Mutating a minibinder against an SCP2 sterol-binding domain

A methionine on one of the target's helices stood out at this binding site, its flexible, nonpolar side chain lying among small hydrophobic residues and near a strand with accessible backbone. The target was an SCP2 sterol-binding domain-containing protein from Rhodobacterales, and the binder was a helical miniprotein of 83 residues.

Target sequence: MSDIITDAVETMNRKIAGRSFDYKVRFELPGEGVFVVDENGARIADEAGDVTLKAKPKVFAAIADGSQNPAAAVMLGKLKISGDMSLALKIGALFG

Starting binder sequence: MSKELKKLYKIAEKREGFAVEAITLAIYYLKKGDRELAKEVIKEFINNMKDNIKEIEDKPKEKDFAEFLKEEVKLGKAFLKAL

Predicted complex (target, then binder):
């Protein structure tokens, strides 16, 4: 159970190394857990964010490696978004 | 492609939401001669947006995003009707 979330957090920390965030993103992986990303990096935590992304682990992995367009994932129902509208509409930049 | 479909595509493009992804894919299938699959793409998009709306519409701080998604649904429905 926690191995998938642990792997996701480690991957995100490598991807965002040296980047600055001025907002908090909450990632929900149904059946696996929750992690957050903010100015302190990615970490396992069940905290509210400015925007929440909900998807299966494979969907997040595909978005991270560039094989899945995030806006298309929302269109296909693979990714659900909630929170601040400006941040929600910029989800591609979050992975960019 | 009809004038109405082109108009709706331009609207979706300017909105920079999620409907433009569905409409682009629907146009691709329409040009391949598969009008029924084009319709299915739009129907699934509409359903997926409605599901997202249901999760957020009763939360006051989500009001603006919920309304944005409702307009995306209206655009999808207009496109589907014009197919």
């Amino acid at each position: 159970m926690s191995d998938i979330i642990t792997d996701a957090v480690e991957t995100m920390n490598r991807k965002i190394a040296g980047r600055s965030f001025d907002y908090k993103v909450r990632f929900e992986l149904p059946g696996e857990g929750v992690f957050v990303v903010d100015e302190n990096g990615a970490r396992i935590a069940d905290e509210a964010g400015d925007v929440t992304l909900k998807a299966k682990p494979k969907v997040f992995a595909a978005i991270a490696d560039g094989s899945q367009n995030p806006a298309a994932a929302v269109m296909l129902g693979k990714l659900k978004i909630s929170g601040d509208m400006s941040l929600a509409l910029k989800i591609g930049a979050l992975f960019g | 492609m009809s004038k109405e479909l082109k108009k709706l595509y331009k609207i979706a493009e300017k909105r920079e939401g999620f409907a433009v992804e569905a409409i682009t894919l629907a146009i691709y299938y329409l040009k391949k001669g598969d009008r029924e699959l084009a319709k299915e793409v739009i129907k699934e998009f509409i359903n997926n947006m409605k599901d997202n709306i249901k999760e957020i519409e009763d939360k006051p701080k989500e009001k603006d995003f919920a309304e944005f998604l409702k307009e995306e649904v209206k655009l999808g429905k207009a496109f589907l009707k014009a197919l």

All structures and outcomes here are computed predictions, and none was tested by experiment. That methionine was the target's Met75, and the strand included Lys80, Ile81 and Ser82. Each step introduced one or more mutations into the template, meaning the best binder so far.

The first step was D58K. The variant's predicted affinity was about the same as the template's. Position 58, on the binder's third helix, made no lasting contact with the target as either aspartate or lysine, which probably explains why reversing its charge mattered so little. Asp58 stayed.

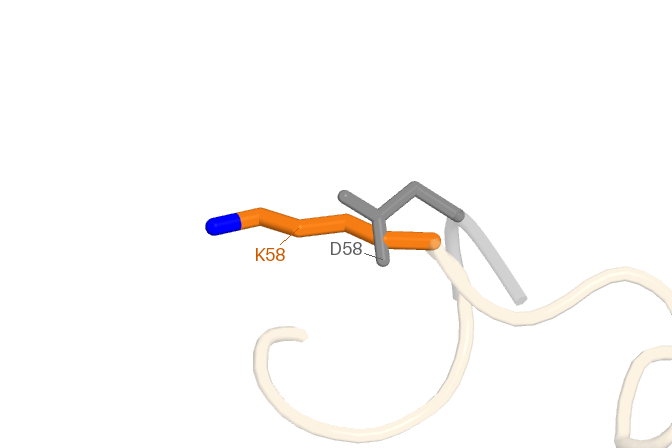
D58K is shown with the old side chain in gray and the new in orange, while target residues, blue in close-ups, are too distant to appear. These views use one predicted model apiece and draw its polar contacts as dashes; the discussion ignores those that don't recur across predictions.

With E21N, L25M and F68Y together, predicted affinity decreased sharply. In the template, Glu21 lay against the target's Ala71, Ala72 and Met75, Leu25 grazed Met75, and Phe68 rested on Met85 and Leu89. The variant could not be placed reliably on the target and was dropped. A shorter side chain at 21 or a hydroxyl in the nonpolar contact at 68 might have been responsible, but the effects could not be separated.

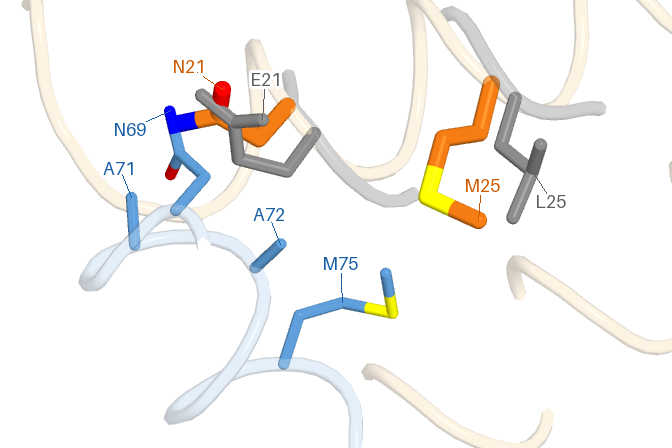
E21N and L25M are shown with the target's Asn69, Ala71, Ala72 and Met75.

In the A22R, E62R and F68I variant, the modelled interaction was greatly weakened. The binder's small Ala22 had sat against the target's Met75, and its Glu62 had touched Ser82 and hydrogen-bonded to the backbone of Gly83. No dependable complex emerged afterward. Arginine may have been too large at 22 and unsuited to that hydrogen bond at 62, while isoleucine lacked the broad ring of Phe68.

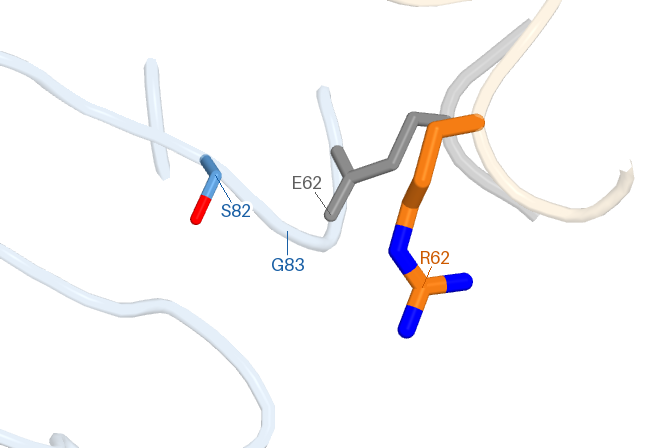
E62R is shown by the target's Ser82 and Gly83, with the variant laid onto the template's pose.

Next came E55Q, whose computed affinity was lower than the template's. The binder's Glu55 had lain along the target's Lys80 and formed a salt bridge with it, whereas Gln55 only brushed that lysine. Glutamine has nearly the shape of glutamate without the charge, so the lost attraction was the likely cause. The mutation was not kept.

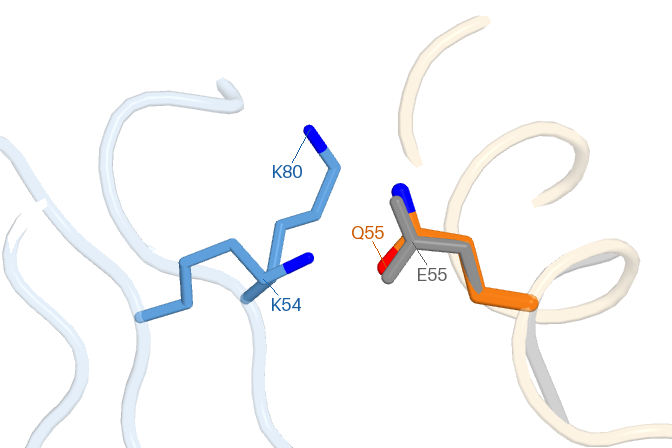
E55Q is shown with the target's Lys54 and Lys80.

For M49F, D64Y and F65W, predicted affinity fell steeply. The binder's Met49 had contacted the target's Val74, Asp64 had just reached Met85, and Phe65 had nestled among Ile81, Ser82, Met85 and Ala88. All the replacements were bulkier, and the variant found no convincing position on the target. Crowding was a plausible reason, though no single mutation could be blamed.

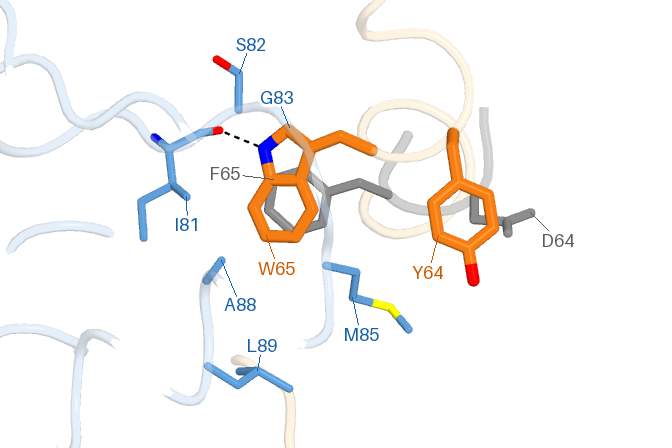
F65W and D64Y are shown with target residues including Ile81, Met85, Ala88 and Leu89.

In the E21A, D51V and F68Y variant, the predicted interaction was much weakened, leaving the binding geometry uncertain. The binder's Asp51 had no stable partner on the target, so suspicion fell on the other positions. Alanine removed most of the side chain that had covered the target's Ala71, Ala72 and Met75, and tyrosine again added a polar group to the ring that had faced Met85 and Leu89.

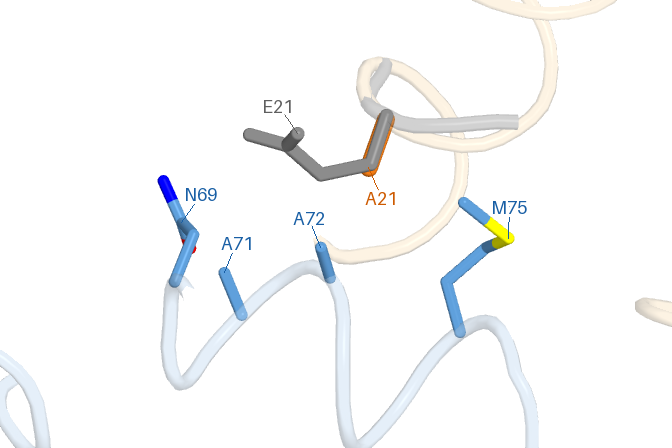
E21A is shown by the target's Asn69, Ala71, Ala72 and Met75, with the variant overlaid on the template's pose.

The single mutation N48L gave a far lower predicted affinity than the template's. The binder's Asn48 had hydrogen-bonded to the backbone of the target's Met75 and Leu76 and leaned on Gly77, where the helix gives way to a loop. Leucine is similar in size but its side chain cannot form hydrogen bonds, and no reliable pose remained. The amide therefore appeared to anchor the binder at the end of this helix.

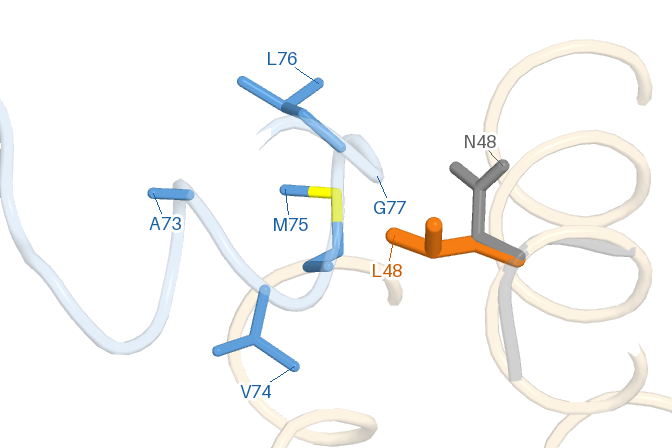
N48L is shown by the target's Met75, Leu76 and Gly77, with the variant placed in the template's pose.

With F45T, D51S and F68H, computed affinity decreased greatly. The binder's Phe45 had pressed on the target's Met75 and its Phe68 on Met85 and Leu89, while Asp51 had made no persistent contact. The new contacts could not be determined. Smaller, more polar side chains probably covered the methionines less well, although the share of each mutation was unknown.

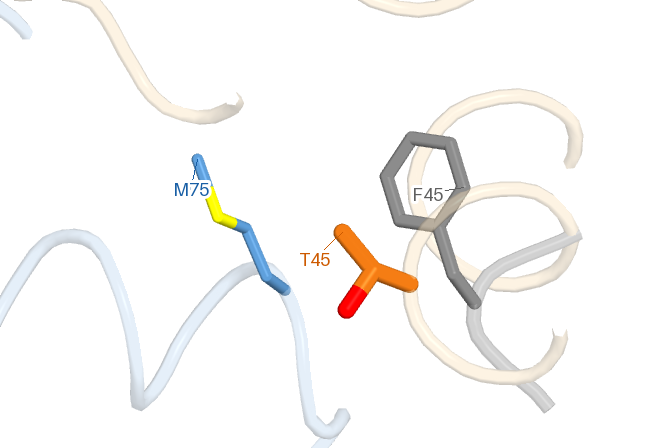
F45T is shown with the target's Met75.

In the F45Y variant, the modelled interaction was severely weakened. Only a hydroxyl had been added to the ring that met the target's Met75, yet the binder no longer docked convincingly. A buried hydroxyl needs both room and a hydrogen-bond partner, and this spot may have offered neither. A need for a wholly nonpolar side chain would also fit the earlier threonine variant. The starting design remained the template.

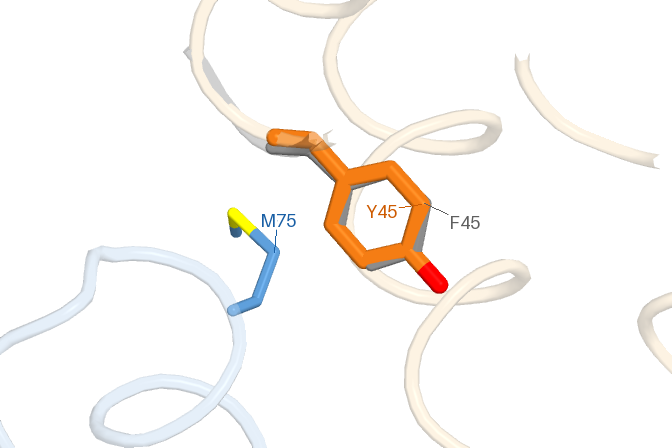
F45Y is shown with the target's Met75.

The next step, P60E, gave a higher predicted affinity than the template's. Neither proline nor glutamate at this binder loop position held a contact with the target, so direct contacts did not explain the gain. Removing proline's backbone constraint may have let the neighboring helices settle differently. The P60E variant became the template.

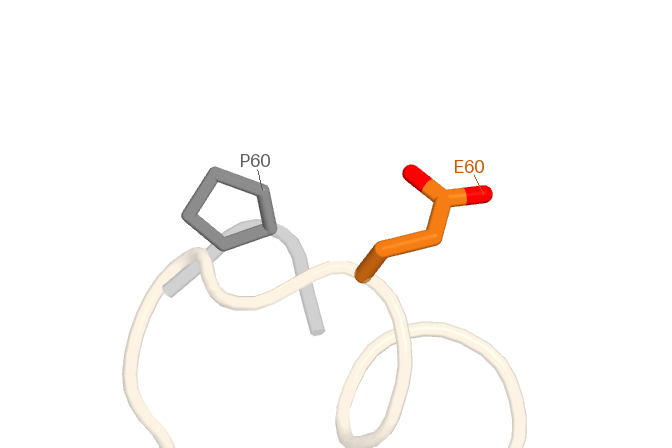
P60E is shown, with no target residue near enough to draw.

With Y9F, predicted affinity was roughly maintained. Position 9, on the binder's first helix, did not engage the target with or without its hydroxyl, which was consistent with the lack of effect. The template kept Tyr9.

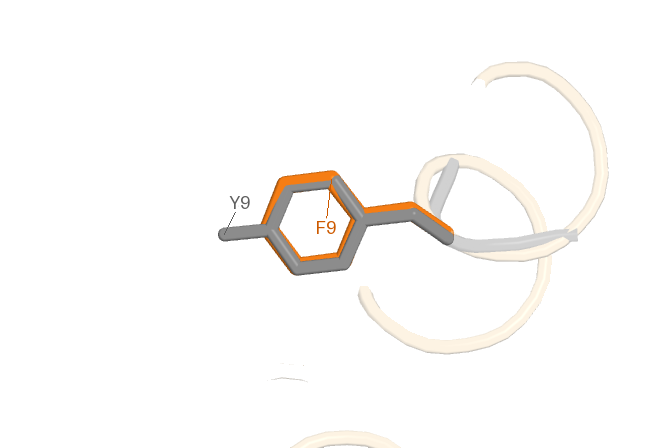
Y9F is shown, with no target residue within drawing range.

In the E4K, F18Y and E55W variant, the modelled interaction was strengthened. In the template, Glu55 had formed salt bridges with the target's Lys54 and Lys80. Trp55 gave these up and spread across Thr52, Lys54, Lys80, Ile81 and Ser82 on the target's strands. Lysines have long hydrocarbon stems on which an indole ring can lie, which may explain why losing the charge was tolerated here but not with glutamine.

The binder's Lys59 also gained a salt bridge to the target's Glu28. The binder's Tyr18 retained the phenylalanine's contacts with Ala71 and Val74 but lost Leu89, and position 4 stayed out of the interface. Trp55 was a plausible contributor, but it was not tested alone. All three mutations joined P60E in the template.

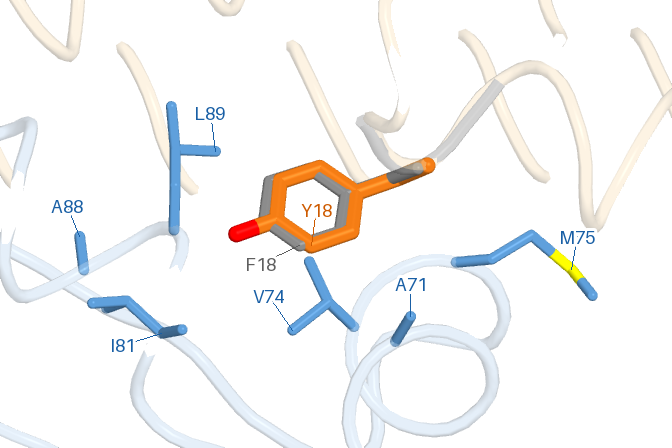
F18Y is shown with target residues including Ala71, Val74, Ala88 and Leu89.

The N52D, W55E and E62D variant had a far lower expected affinity than this template, and no trustworthy placement. The binder's Asn52 had touched the target's Lys80 and hydrogen-bonded to the backbone of Ile81. Aspartate lacks the amide's hydrogen-bond donor, which may have broken that link, while W55E removed the broad ring from the strands. The binder's Glu62 by then only skimmed Gly83, making it a less likely culprit.

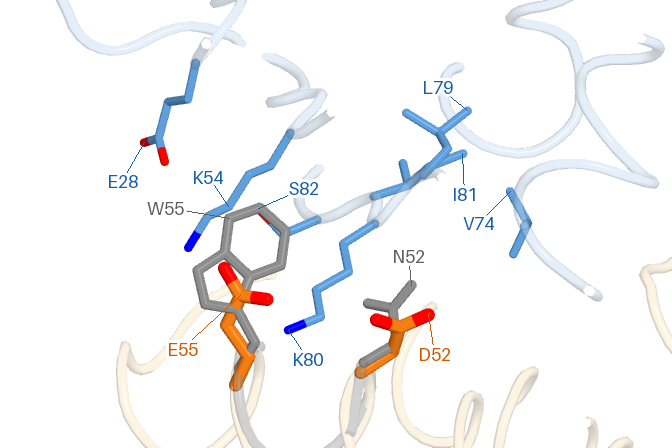
W55E and N52D are shown by the target's Lys54, Lys80, Ile81 and Ser82, with the variant laid onto the template's pose.

With A22I, predicted affinity decreased greatly. The binder's Ile22 still touched the target's Met75, as alanine had, and Tyr18 now reached it too. However, the binder's Glu21 lost Ala71 and Ala72, and its Asp64 lost Met85, against which it had come to rest in the template. The branched side chain seemed to act as a wedge, disturbing contacts elsewhere. A tight space would fit the earlier arginine variant too, and Ala22 stayed.

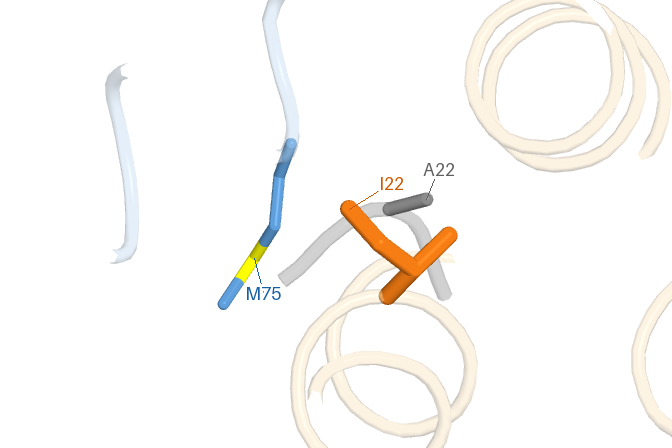
A22I is shown with the target's Met75.

In the Y18K, N52S and D64S variant, the computed interaction was much weakened, and no clear binding mode survived. Lysine put a charge where the binder's Tyr18 had met the target's nonpolar Ala71 and Val74. The serines may have been too short to reach the target's Ile81 backbone from position 52, or its Met85 from position 64. Any of these could have contributed.

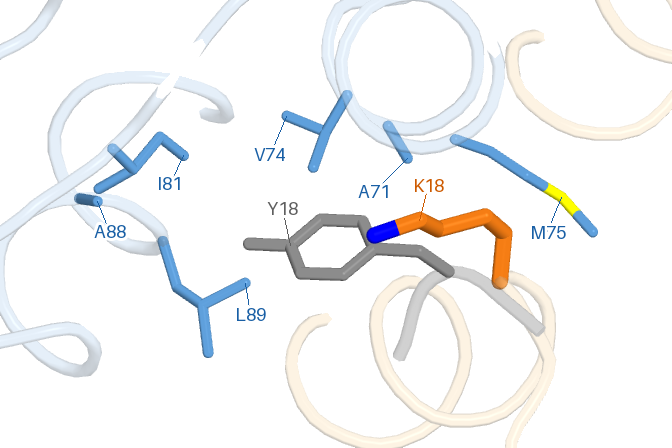
Y18K is shown with target residues including Ala71, Val74 and Met75.

For F65L, predicted affinity was about the same as the template's. The binder's Phe65 had contacted the target's Ile81, Met85, Ala88 and Leu89, and Leu65 held much the same patch, exchanging Leu89 for Ser82. Meanwhile the binder's Tyr18 picked up Leu89 and a hydrogen bond to the backbone of Ala88, perhaps compensating for the smaller side chain. With no clear gain, Phe65 was retained.

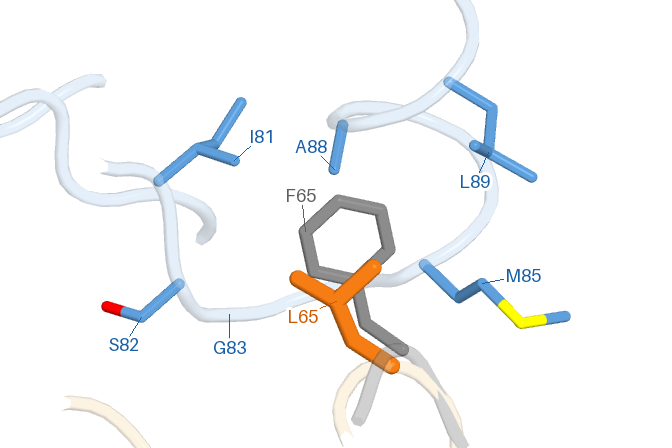
F65L is shown with target residues including Ile81, Ser82, Met85, Ala88 and Leu89.

With Y18G, E21D and K59R, modelled affinity dropped sharply, and the variant could not be positioned with confidence. Glycine removed the ring that had covered the target's Ala71 and Val74, and aspartate shortened the side chain beside Ala72 and Met75. Arginine kept the charge that had paired with the target's Glu28, so lost packing seemed the likelier, though unproven, cause. The template was unchanged.

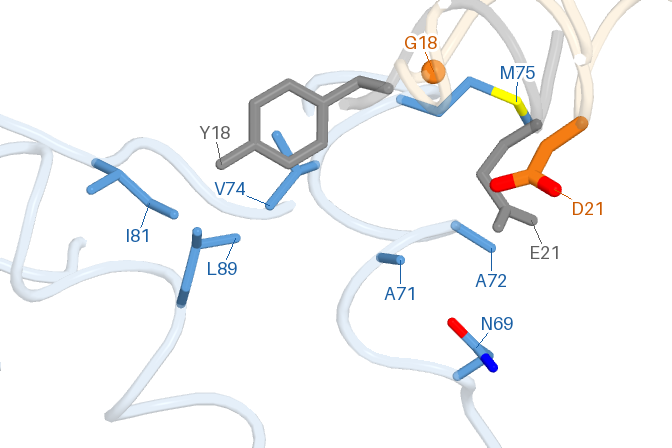
Y18G and E21D are shown with target residues including Ala71, Ala72, Val74 and Met75.

The best design overall carried E4K, F18Y, E55W and P60E. It was predicted to bind far better than the starting design, and its interface was modelled with confidence.

Final binder sequence: MSKKLKKLYKIAEKREGYAVEAITLAIYYLKKGDRELAKEVIKEFINNMKDNIKWIEDKEKEKDFAEFLKEEVKLGKAFLKAL

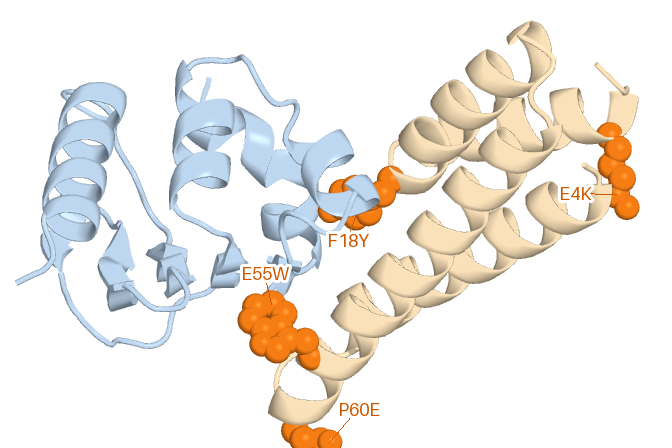
The final complex is shown with the target in pale blue, the binder in pale orange and the side chains changed by E4K, F18Y, E55W and P60E as orange spheres.

Taken together, the predictions favored a close, largely nonpolar fit around the target's Val74 and Met75. The binder supplied it with an aromatic ring at 18, the long side chain of Glu21, a small Ala22, Phe45 and Met49. They also favored amides that hydrogen-bond to the target's backbone, clearly at Asn48 and more tentatively at Asn52, which was only changed alongside other residues. The same caution applied to positions 18, 21, 49 and 68.

Over the target's strands, the favored arrangement was the binder's Trp55 lying on the lysines, with its Lys59 paired to Glu28 and glutamate replacing proline in the loop at 60. The target's patch around Met85 accepted phenylalanine or leucine at binder position 65, alongside Phe68. The changes to avoid, according to the predictions, were extra bulk at 22, a hydroxyl at 45, loss of the hydrogen-bonding amide at 48, and removal of the charge at 55 without new packing to replace it.